Target, a bacterial L-dopachrome isomerase: MPLINIRTSATEITDTNGFLKKVSSKIAELTSKPEIYVMATLEFDAPMLFGGSSEDCCYIEVKSIGGINPSRMSNDLCMLINESLGVQKERIYINFEDIQAKNWGYNATTFG

Starting binder, a nanobody (VHH): EVQLVESGGRLVRTGGSLRLSCAASGLTGKHVFMSWFRQAPGKEREVVADILVSNGITWHADFVKGRFTISRDNAKNTVYLQMNSLKPEDTAVYYCARGDVLSDSYPDHWGQGTQVTVSS

Co-folded model of the target and the binder:
């Protein structure tokens, strides 16, 4: 139930599983949620434009039932993306969404 | 009213095995999970393993994967940590903890801890 979706135009990711493990662990830490409920996704080599430029950029969605601190999470996620993918922090968008438990489906039911 | 009591910590040799137990009471909630944490001297507490109370799905930290196994006895409301191939680096106070995924706090209850010491 923390969910992080990452889309980037960066093309060279040498260890996608290792990257996703780092992201999953980081999200569990940042949200104070058990990692057992964390889902992390990655789409790379995507056609993207930001500010009219095709230089590498990244779009991130973070959804959770509580545990969202946008300022801290934005800082830490930008550092992780820059270190792992080489995307500059000023070319990273992050959207944070706090979801009500009743609107989060899991195991053929909801968390509500 | 949630109460967690760990037991089973002791001195063991490198390569040895040990099973920790956590007797739990007052576990109510739709999405309750139990965890083992550890804290080595001078280090922060770190999560070792989780188990979902409702369906028994488990998670283990990479540094213990293949060596430690969390499990639960549904009838006894007891959670175990089976620790195999113990290393001196596993020396720590081990804590049983309870959480609910809907809470803003994780974990929201702690046991008192049990000392595990692994000697060479």
């Amino acid at each position: 139930m923390p969910l992080i979706n990452i889309r980037t135009s960066a093309t060279e990711i040498t260890d996608t599983n290792g990257f996703l493990k780092k992201v999953s662990s980081k999200i569990a830490e940042l949200t104070s949620k058990p990692e057992i409920y964390v889902m992390a996704t990655l789409e790379f080599d995507a056609p993207m434009l930001f500010g009219g430029s095709s230089e590498d950029c990244c779009y991130i969605e973070v959804k959770s039932i509580g545990g969202i601190n946008p300022s801290r999470m934005s800082n830490d996620l930008c550092m992780l993306i820059n270190e792992s993918l080489g995307v500059q922090k000023e070319r990273i968008y992050i959207n944070f969404e706090d979801i009500q438990a009743k609107n989060w489906g899991y195991n053929a039911t909801t968390f509500g | 009213e949630v109460q967690l009591v760990e037991s089973g910590g002791r001195l063991v040799r490198t390569g040895g095995s040990l099973r920790l137990s956590c007797a739990a009471s007052g576990l109510t909630g739709k999405h309750v999970f139990m965890s083992w944490f550890r804290q080595a001297p001078g280090k922060e507490r770190e999560v070792v393993a989780d188990i979902l109370v409702s369906n028994g799905i488990t998670w283990h930290a990479d540094f213990v994967k293949g060596r430690f196994t969390i499990s639960r006895d549904n009838a006894k409301n007891t959670v175990y940590l089976q620790m195999n191939s113990l290393k001196p680096e596993d020396t720590a106070v081990y804590y049983c903890a309870r959480g609910d995924v809907l809470s803003d706090s994780y974990p929201d209850h702690w046991g008192q801890g049990t000392q595990v010491t692994v000697s060479s």

The site centres on target residues S32 to Y37, which run from a loop into a helix, together with M1, the I65 to G67 loop and the C-terminal stretch from Y106 to G112. Both chains are numbered sequentially, with no antibody numbering scheme, and each begins with a Y106 of its own.

Nothing here is measured: the structures are computed, and each outcome is a model's assessment of the predicted interface. Every candidate is built on and compared with the reference, the best design so far, which is initially the starting nanobody.

## Candidate 1: positions 57 and 59

In the binder's CDR2, I57 rests against target I36, and W59 against E35 and I36. What follows from I to W at position 57 with W to S at position 59?

Prediction: Predicted binding is much weaker. The model cannot place the binder reliably. Losing the large ring at 59 is a plausible cause, although the two mutations cannot be separated here.

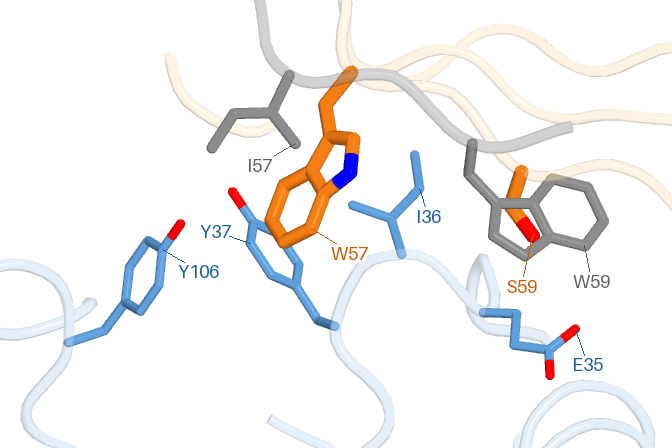
I to W at 57 and W to S at 59, old side chains gray and new ones orange, beside target E35, I36, Y37 and Y106 in blue. These views use one predicted model apiece and draw its polar contacts as dashes; a bond that most other predictions lack is treated as absent in the text.

## Candidate 2: positions 30 and 106

Binder K30, in CDR1, hydrogen-bonds to the target's G112 backbone, while binder Y106, in CDR3, lies across S32, K33 and P34. How do K to V at position 30 and Y to F at position 106 fare?

Prediction: Predicted affinity decreases. V30 makes no lasting contact, and F106 keeps only P34. Binder V101 gains packing with P34, and L102 with I65 and F111, but this apparently does not offset the losses.

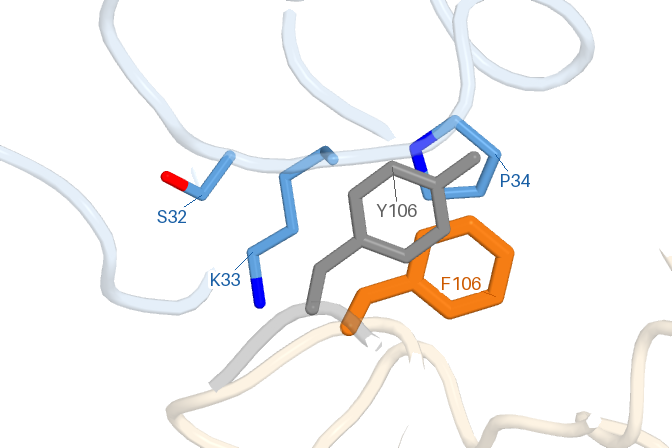
Y to F at binder position 106, with target S32, K33 and P34.

## Candidate 3: positions 31 and 106

Binder H31, in CDR1, leans on target F111 and hydrogen-bonds to its backbone, and binder Y106 covers S32 to P34. What about H to R at position 31 with Y to S at position 106?

Prediction: The pair is strongly disfavored by the calculation. Two contacting rings disappear at once, but with no dependable binding mode, neither mutation can be singled out.

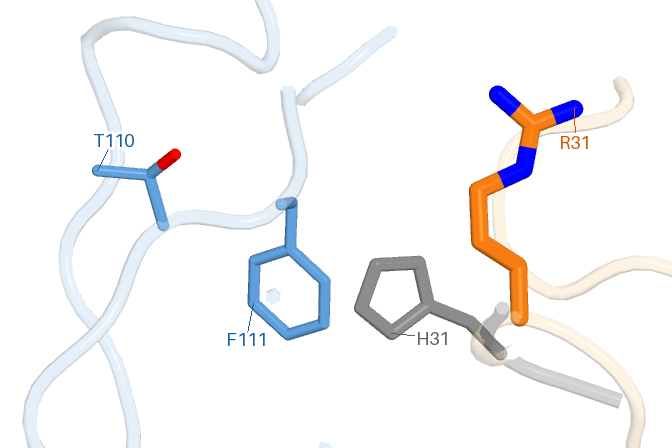
H to R at 31, with target T110 and F111.

## Candidate 4: positions 30 and 59

Binder K30 reaches the target's G112 backbone, and W59 covers E35 and I36. What is the effect of K to L at position 30 and W to K at position 59?

Prediction: Predicted binding is reduced, and the binder's placement is uncertain. Leucine has no side-chain hydrogen-bond donor and lysine lacks tryptophan's flat face, so either could contribute.

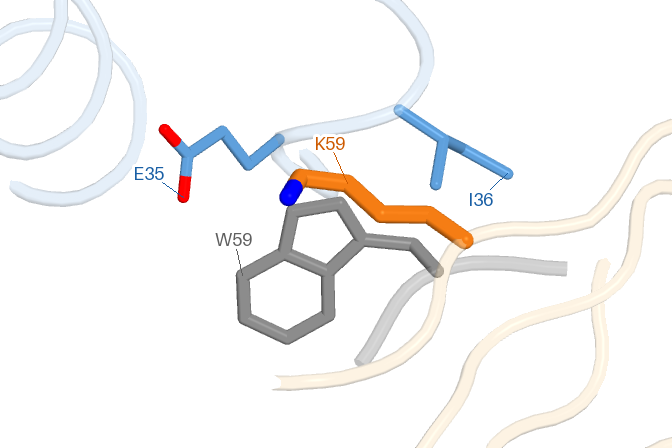
W to K at 59, with target E35 and I36.

## Candidate 5: positions 52 and 106

Binder L52, in CDR2, sits against target I36 and Y37, and binder Y106 against S32 to P34. How does the complex respond to L to F at position 52 and Y to L at position 106?

Prediction: These mutations are predicted to destabilize the complex greatly. The phenyl ring may crowd the target helix, but no trustworthy structure emerges to show this.

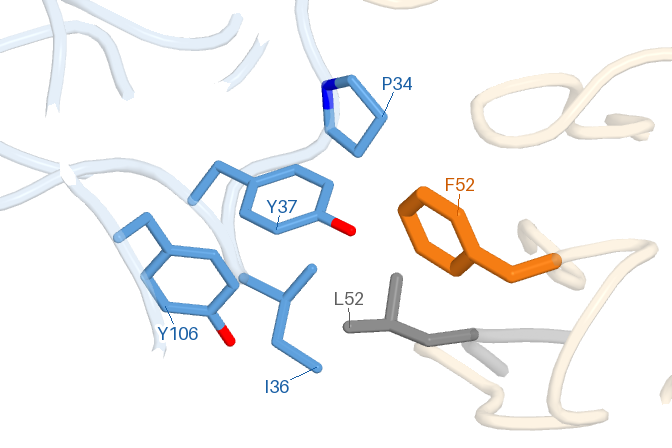
L to F at 52, with target P34, I36, Y37 and Y106.

## Candidate 6: position 59

Binder W59 lays its double ring against target E35 and I36. What does W to H at position 59 do alone?

Prediction: Predicted affinity decreases sharply, and the model finds no convincing arrangement. This isolates position 59: a smaller, more polar ring does not substitute, suggesting that tryptophan's broad nonpolar surface matters.

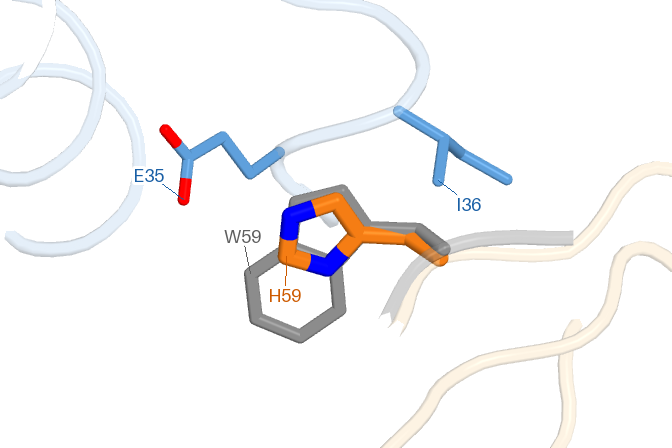
W to H at 59, with target E35 and I36.

## Candidate 7: position 102

Binder L102, in CDR3, only grazes target I65, A101 and F111. What comes of L to F at position 102?

Prediction: Predicted binding is far weaker. The binder has no well-defined placement, so contacts offer no explanation. One possibility is that this nonpolar patch has too little room for a rigid ring.

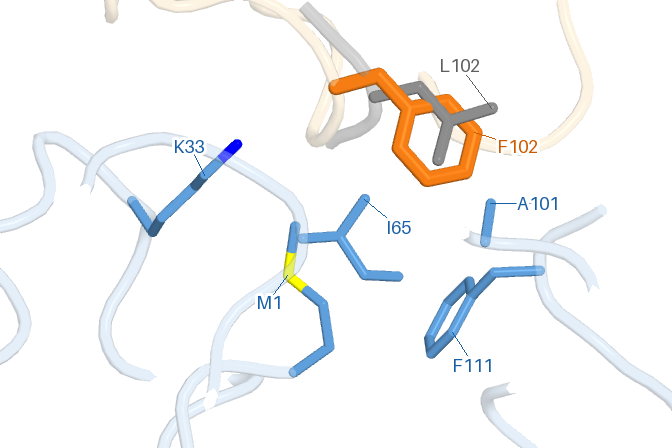
L to F at 102, with target M1, K33, I65, A101 and F111.

## Candidate 8: positions 31 and 101

Binder H31 engages target F111. Binder V101, in CDR3, nestles among target M1, Y37 and F111, and its backbone hydrogen-bonds to K33. What follows from H to L at position 31 and V to H at position 101?

Prediction: The calculation disfavors this candidate. The binder docks differently, with L31 against M1 and I65. H101 keeps the backbone bond but loses valine's packing, perhaps because a polar ring suits those neighbours poorly.

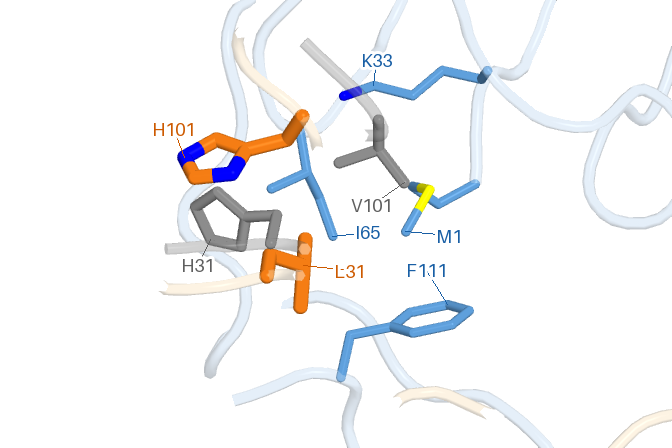
V to H at 101 and H to L at 31, the old binder overlaid on the new pose, with target M1, K33, I65 and F111.

## Candidate 9: positions 102 and 106

Binder L102 skims target I65, A101 and F111, while binder Y106 rests on S32 to P34. How do L to I at position 102 and Y to G at position 106 fare?

Prediction: Predicted binding is improved, and this candidate becomes the reference. I102 packs against all three residues that leucine skimmed, whereas G106 hardly reaches S32. Binder D50 and V101 gain contact with P34, V101 leaves F111, and D104 hydrogen-bonds to the G67 backbone. Isoleucine's branching may fit the patch better, and glycine may let CDR3 resettle, but neither is tested alone.

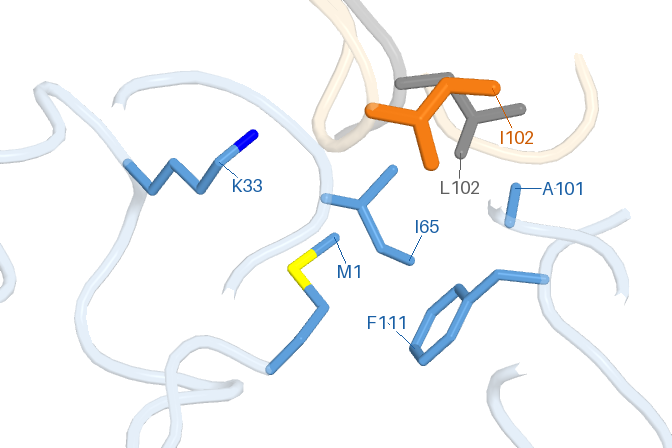
L to I at 102, with target M1, K33, I65, A101 and F111.

## Candidate 10: positions 57 and 101

Binder I57 now only brushes target I36 and Y106. Binder V101 contacts M1, P34 and Y37, with its backbone bonded to K33. What about I to R at position 57 with V to P at position 101?

Prediction: Predicted affinity increases, and both mutations join the reference. P101 keeps the K33 bond and lies against Y37 and F111, while R57 makes little contact. In CDR1, K30 gains target T109, and H31 gains a backbone bond to Y37 while losing its bond to F111. Binder D50 loses its packing with P34, and I102 with target A101. Proline may hold CDR3 in a suitable shape, though arginine could also contribute.

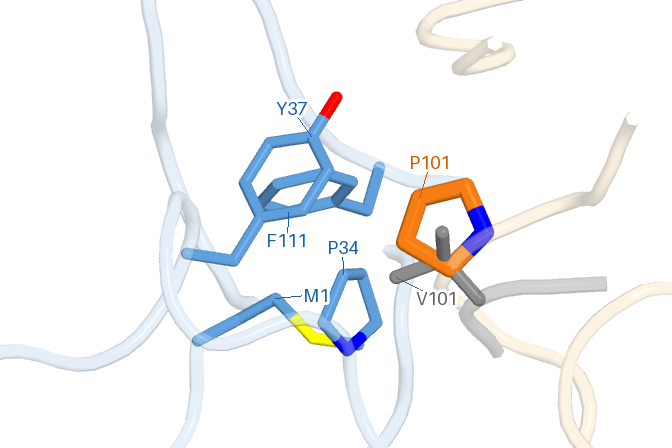
V to P at 101, with target M1, P34, Y37 and F111.

## Candidate 11: positions 31 and 57

Binder H31 now rests on target Y106 and F111 and hydrogen-bonds with Y37 and T110, while R57 grazes I36. What is the effect of H to W at position 31 and R to Y at position 57?

Prediction: Predicted binding is weaker. W31 adds packing with T109, and Y57 remains peripheral. Binder K30 loses its hold on T109 and T110, which suggests that the bulky ring displaces its neighbour.

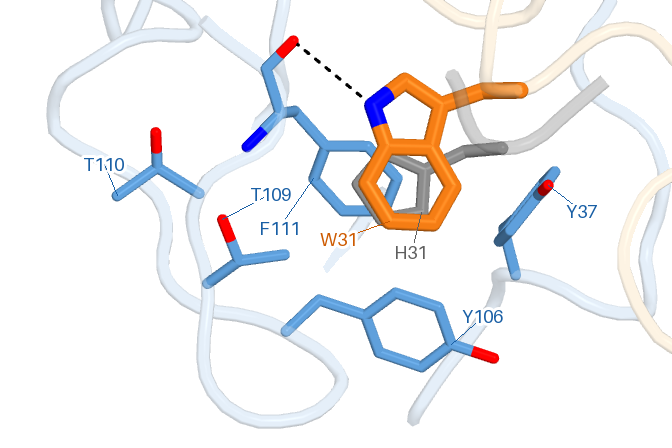
H to W at 31, with target Y37, Y106, T109, T110 and F111.

## Candidate 12: positions 50 and 55

In CDR2, binder D50 is at the edge of contact with target P34 to I36, and N55 hydrogen-bonds to target Y106. What comes of D to L at position 50 and N to Q at position 55?

Prediction: Predicted binding is greatly reduced. L50 meets P34, Q55 keeps the hydrogen bond and R57 gains packing with I36, but binder D104 loses its K33 salt bridge and G66 contact. These shifts do not explain so large a drop.

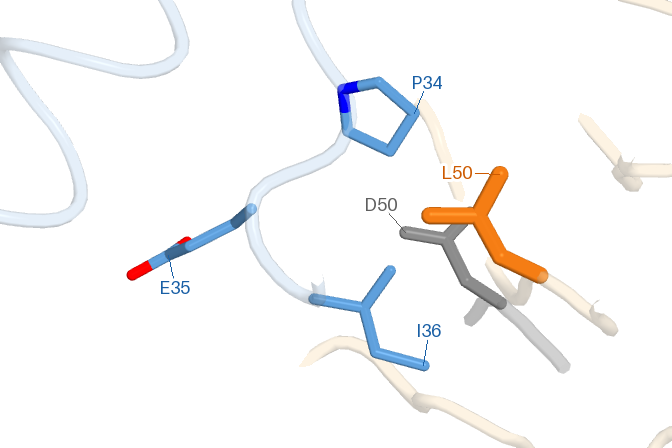
D to L at 50, with target P34, E35 and I36.

## Candidate 13: positions 30 and 102

Binder K30 hydrogen-bonds to target T109, T110 and G112. Binder I102 fits against I65 and F111, with a backbone bond to K33. How do K to S at position 30 and I to S at position 102 fare?

Prediction: Together they are predicted to destabilize the complex severely. S30 has no consistent partner, and S102 scarcely meets its patch. Binder N55 and D104 also lose polar contacts. Serine is probably too short to replace lysine, and too small and polar to replace isoleucine.

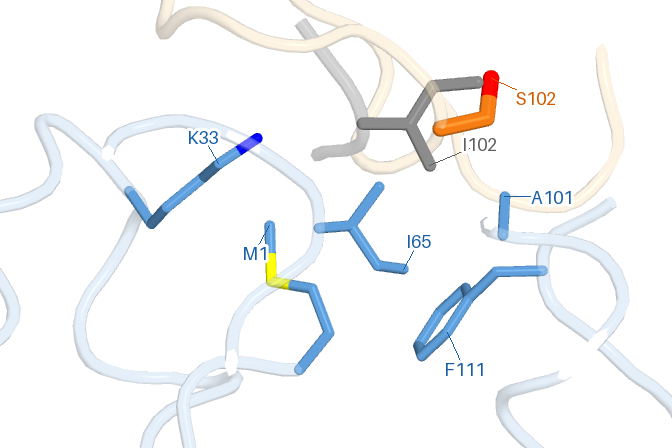
I to S at 102, with target M1, K33, I65, A101 and F111.

## Candidate 14: positions 55 and 103

Binder N55 hydrogen-bonds to target Y106, and the backbone of S103, in CDR3, to target K33. What follows from N to P at position 55 and S to G at position 103?

Prediction: Predicted binding is essentially unchanged, so the reference stays. G103 keeps the backbone bond, which needs no side chain, while P55 loses asparagine's bond. Binder H31 loses some contacts and D104 its salt bridge, but a new backbone bond between binder G106 and target S32 may compensate.

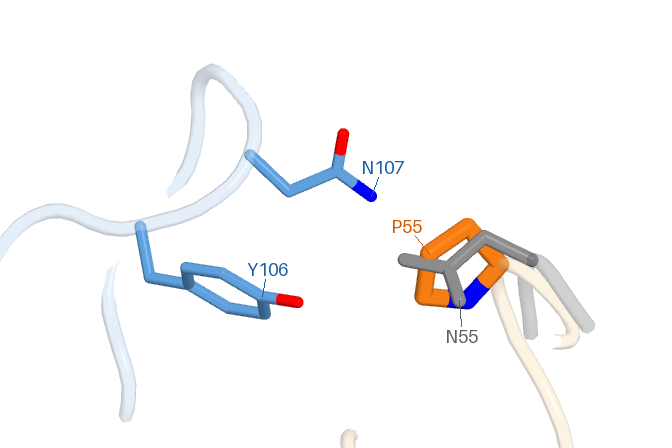
N to P at 55, with target Y106 and N107.

## Candidate 15: position 31

Binder H31 lies against target Y106 and F111 and bonds with Y37 and T110. What does H to F at position 31 do?

Prediction: Predicted affinity stays about level, and the mutation is not kept. F31 preserves the ring packing and the backbone bond to Y37, and adds T109. The T110 bond goes, as do binder N55's bond and D104's salt bridge. A ring of this size seems more important here than histidine's polarity.

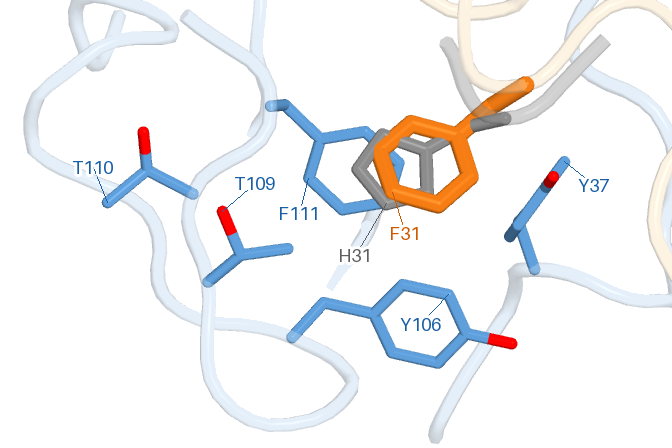
H to F at 31, with target Y37, Y106, T109, T110 and F111.

## Candidate 16: positions 103 and 104

Binder S103 has a backbone bond to target K33. Binder D104 forms a salt bridge with K33, touches G66 and hydrogen-bonds to the G67 backbone. What about S to E at position 103 with D to H at position 104?

Prediction: The pair is disfavored by the calculation. E103 finds no stable partner, and H104 only brushes K33. A few contacts form elsewhere, but binder K30 loses T109 and H31 loses Y37. An acid one position earlier apparently cannot stand in for the aspartate.

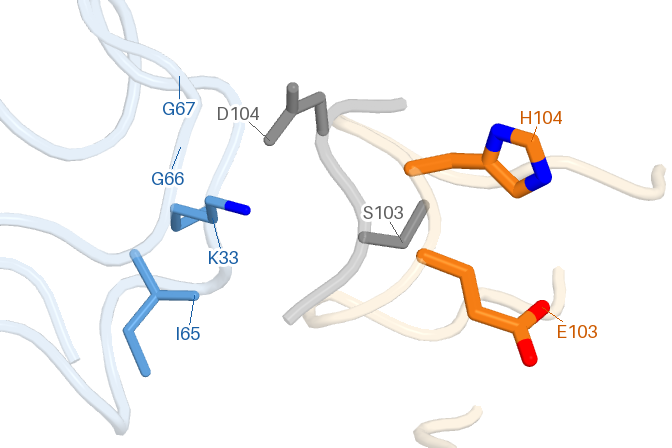
S to E at 103 and D to H at 104, with target K33, I65, G66 and G67.

## Candidate 17: position 101

Binder P101 sits against target Y37 and F111, its backbone bonded to K33. How does the complex respond to P to M at position 101?

Prediction: Predicted affinity decreases. The methionine keeps the K33 bond and contacts target M1, P34 and Y37, but not F111. Binder H31, D50 and R57 gain contacts, while K30 loses T109 and T110. This largely reverses the shifts in candidate 10, suggesting that proline helps seat CDR1 as well as CDR3.

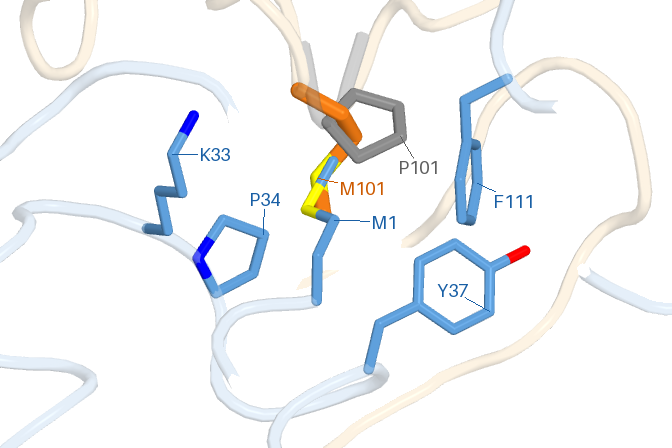
P to M at 101, with target M1, K33, P34, Y37 and F111.

## Candidate 18: position 52

Binder L52 makes nonpolar contact with target I36 and Y37. What is the effect of L to D at position 52?

Prediction: Predicted binding is stronger, and the mutation enters the reference. D52 still rests on Y37 and now hydrogen-bonds to both target Y37 and Y106. Binder F33 gains Y37, D50 gains I36 and R57 bonds to the I36 backbone, although H31 loses its Y37 bond. The tyrosine hydroxyls probably suit a short carboxylate better than a hydrocarbon.

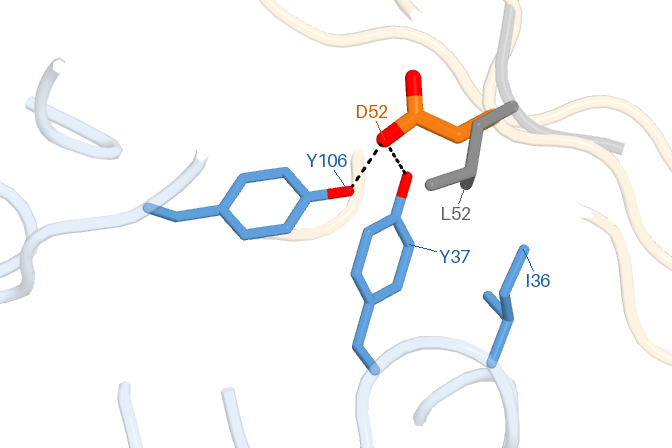
L to D at 52, with target I36, Y37 and Y106.

## The resulting design

The best design overall is candidate 18: EVQLVESGGRLVRTGGSLRLSCAASGLTGKHVFMSWFRQAPGKEREVVADIDVSNGRTWHADFVKGRFTISRDNAKNTVYLQMNSLKPEDTAVYYCARGDPISDSGPDHWGQGTQVTVSS

It carries L to D at position 52, I to R at position 57, V to P at position 101, L to I at position 102 and Y to G at position 106. Its predicted binding is far stronger than the starting nanobody's, and its interface is modelled with confidence.

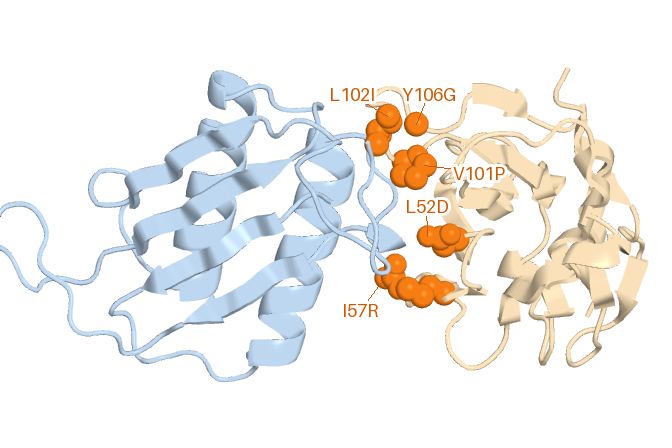
The whole final complex, target pale blue and binder pale orange, with side chains that differ from the start as orange spheres.

## What this target wants

In the binder's CDR3, the predictions favor compact nonpolar side chains: proline at 101 against target Y37 and F111, and isoleucine at 102 against I65 and F111. The backbone from 101 to 103 holds target K33. Binder D104 reaches G66 and G67, while its salt bridge appears dispensable. Binder position 106 needs no ring, at least when glycine there accompanies I102.

In CDR2, they favor tryptophan at 59 over target E35 and I36, and aspartate at 52 to bond with the two target tyrosines. Binder R57 adds hydrogen bonds once D52 is present. In CDR1, they favor a long hydrogen-bond donor, lysine, at 30 for the target's C-terminal residues, although its replacements are tested only in pairs. Histidine or phenylalanine serves at 31.

The clearest things to avoid, each disfavored as a single mutation, are histidine at 59, methionine at 101 and phenylalanine at 102. Paired mutations also caution against tryptophan at 31, serine at 102 and moving the acid from 104. Across this site, the predictions favor close fit and well-placed hydrogen bonds over added bulk.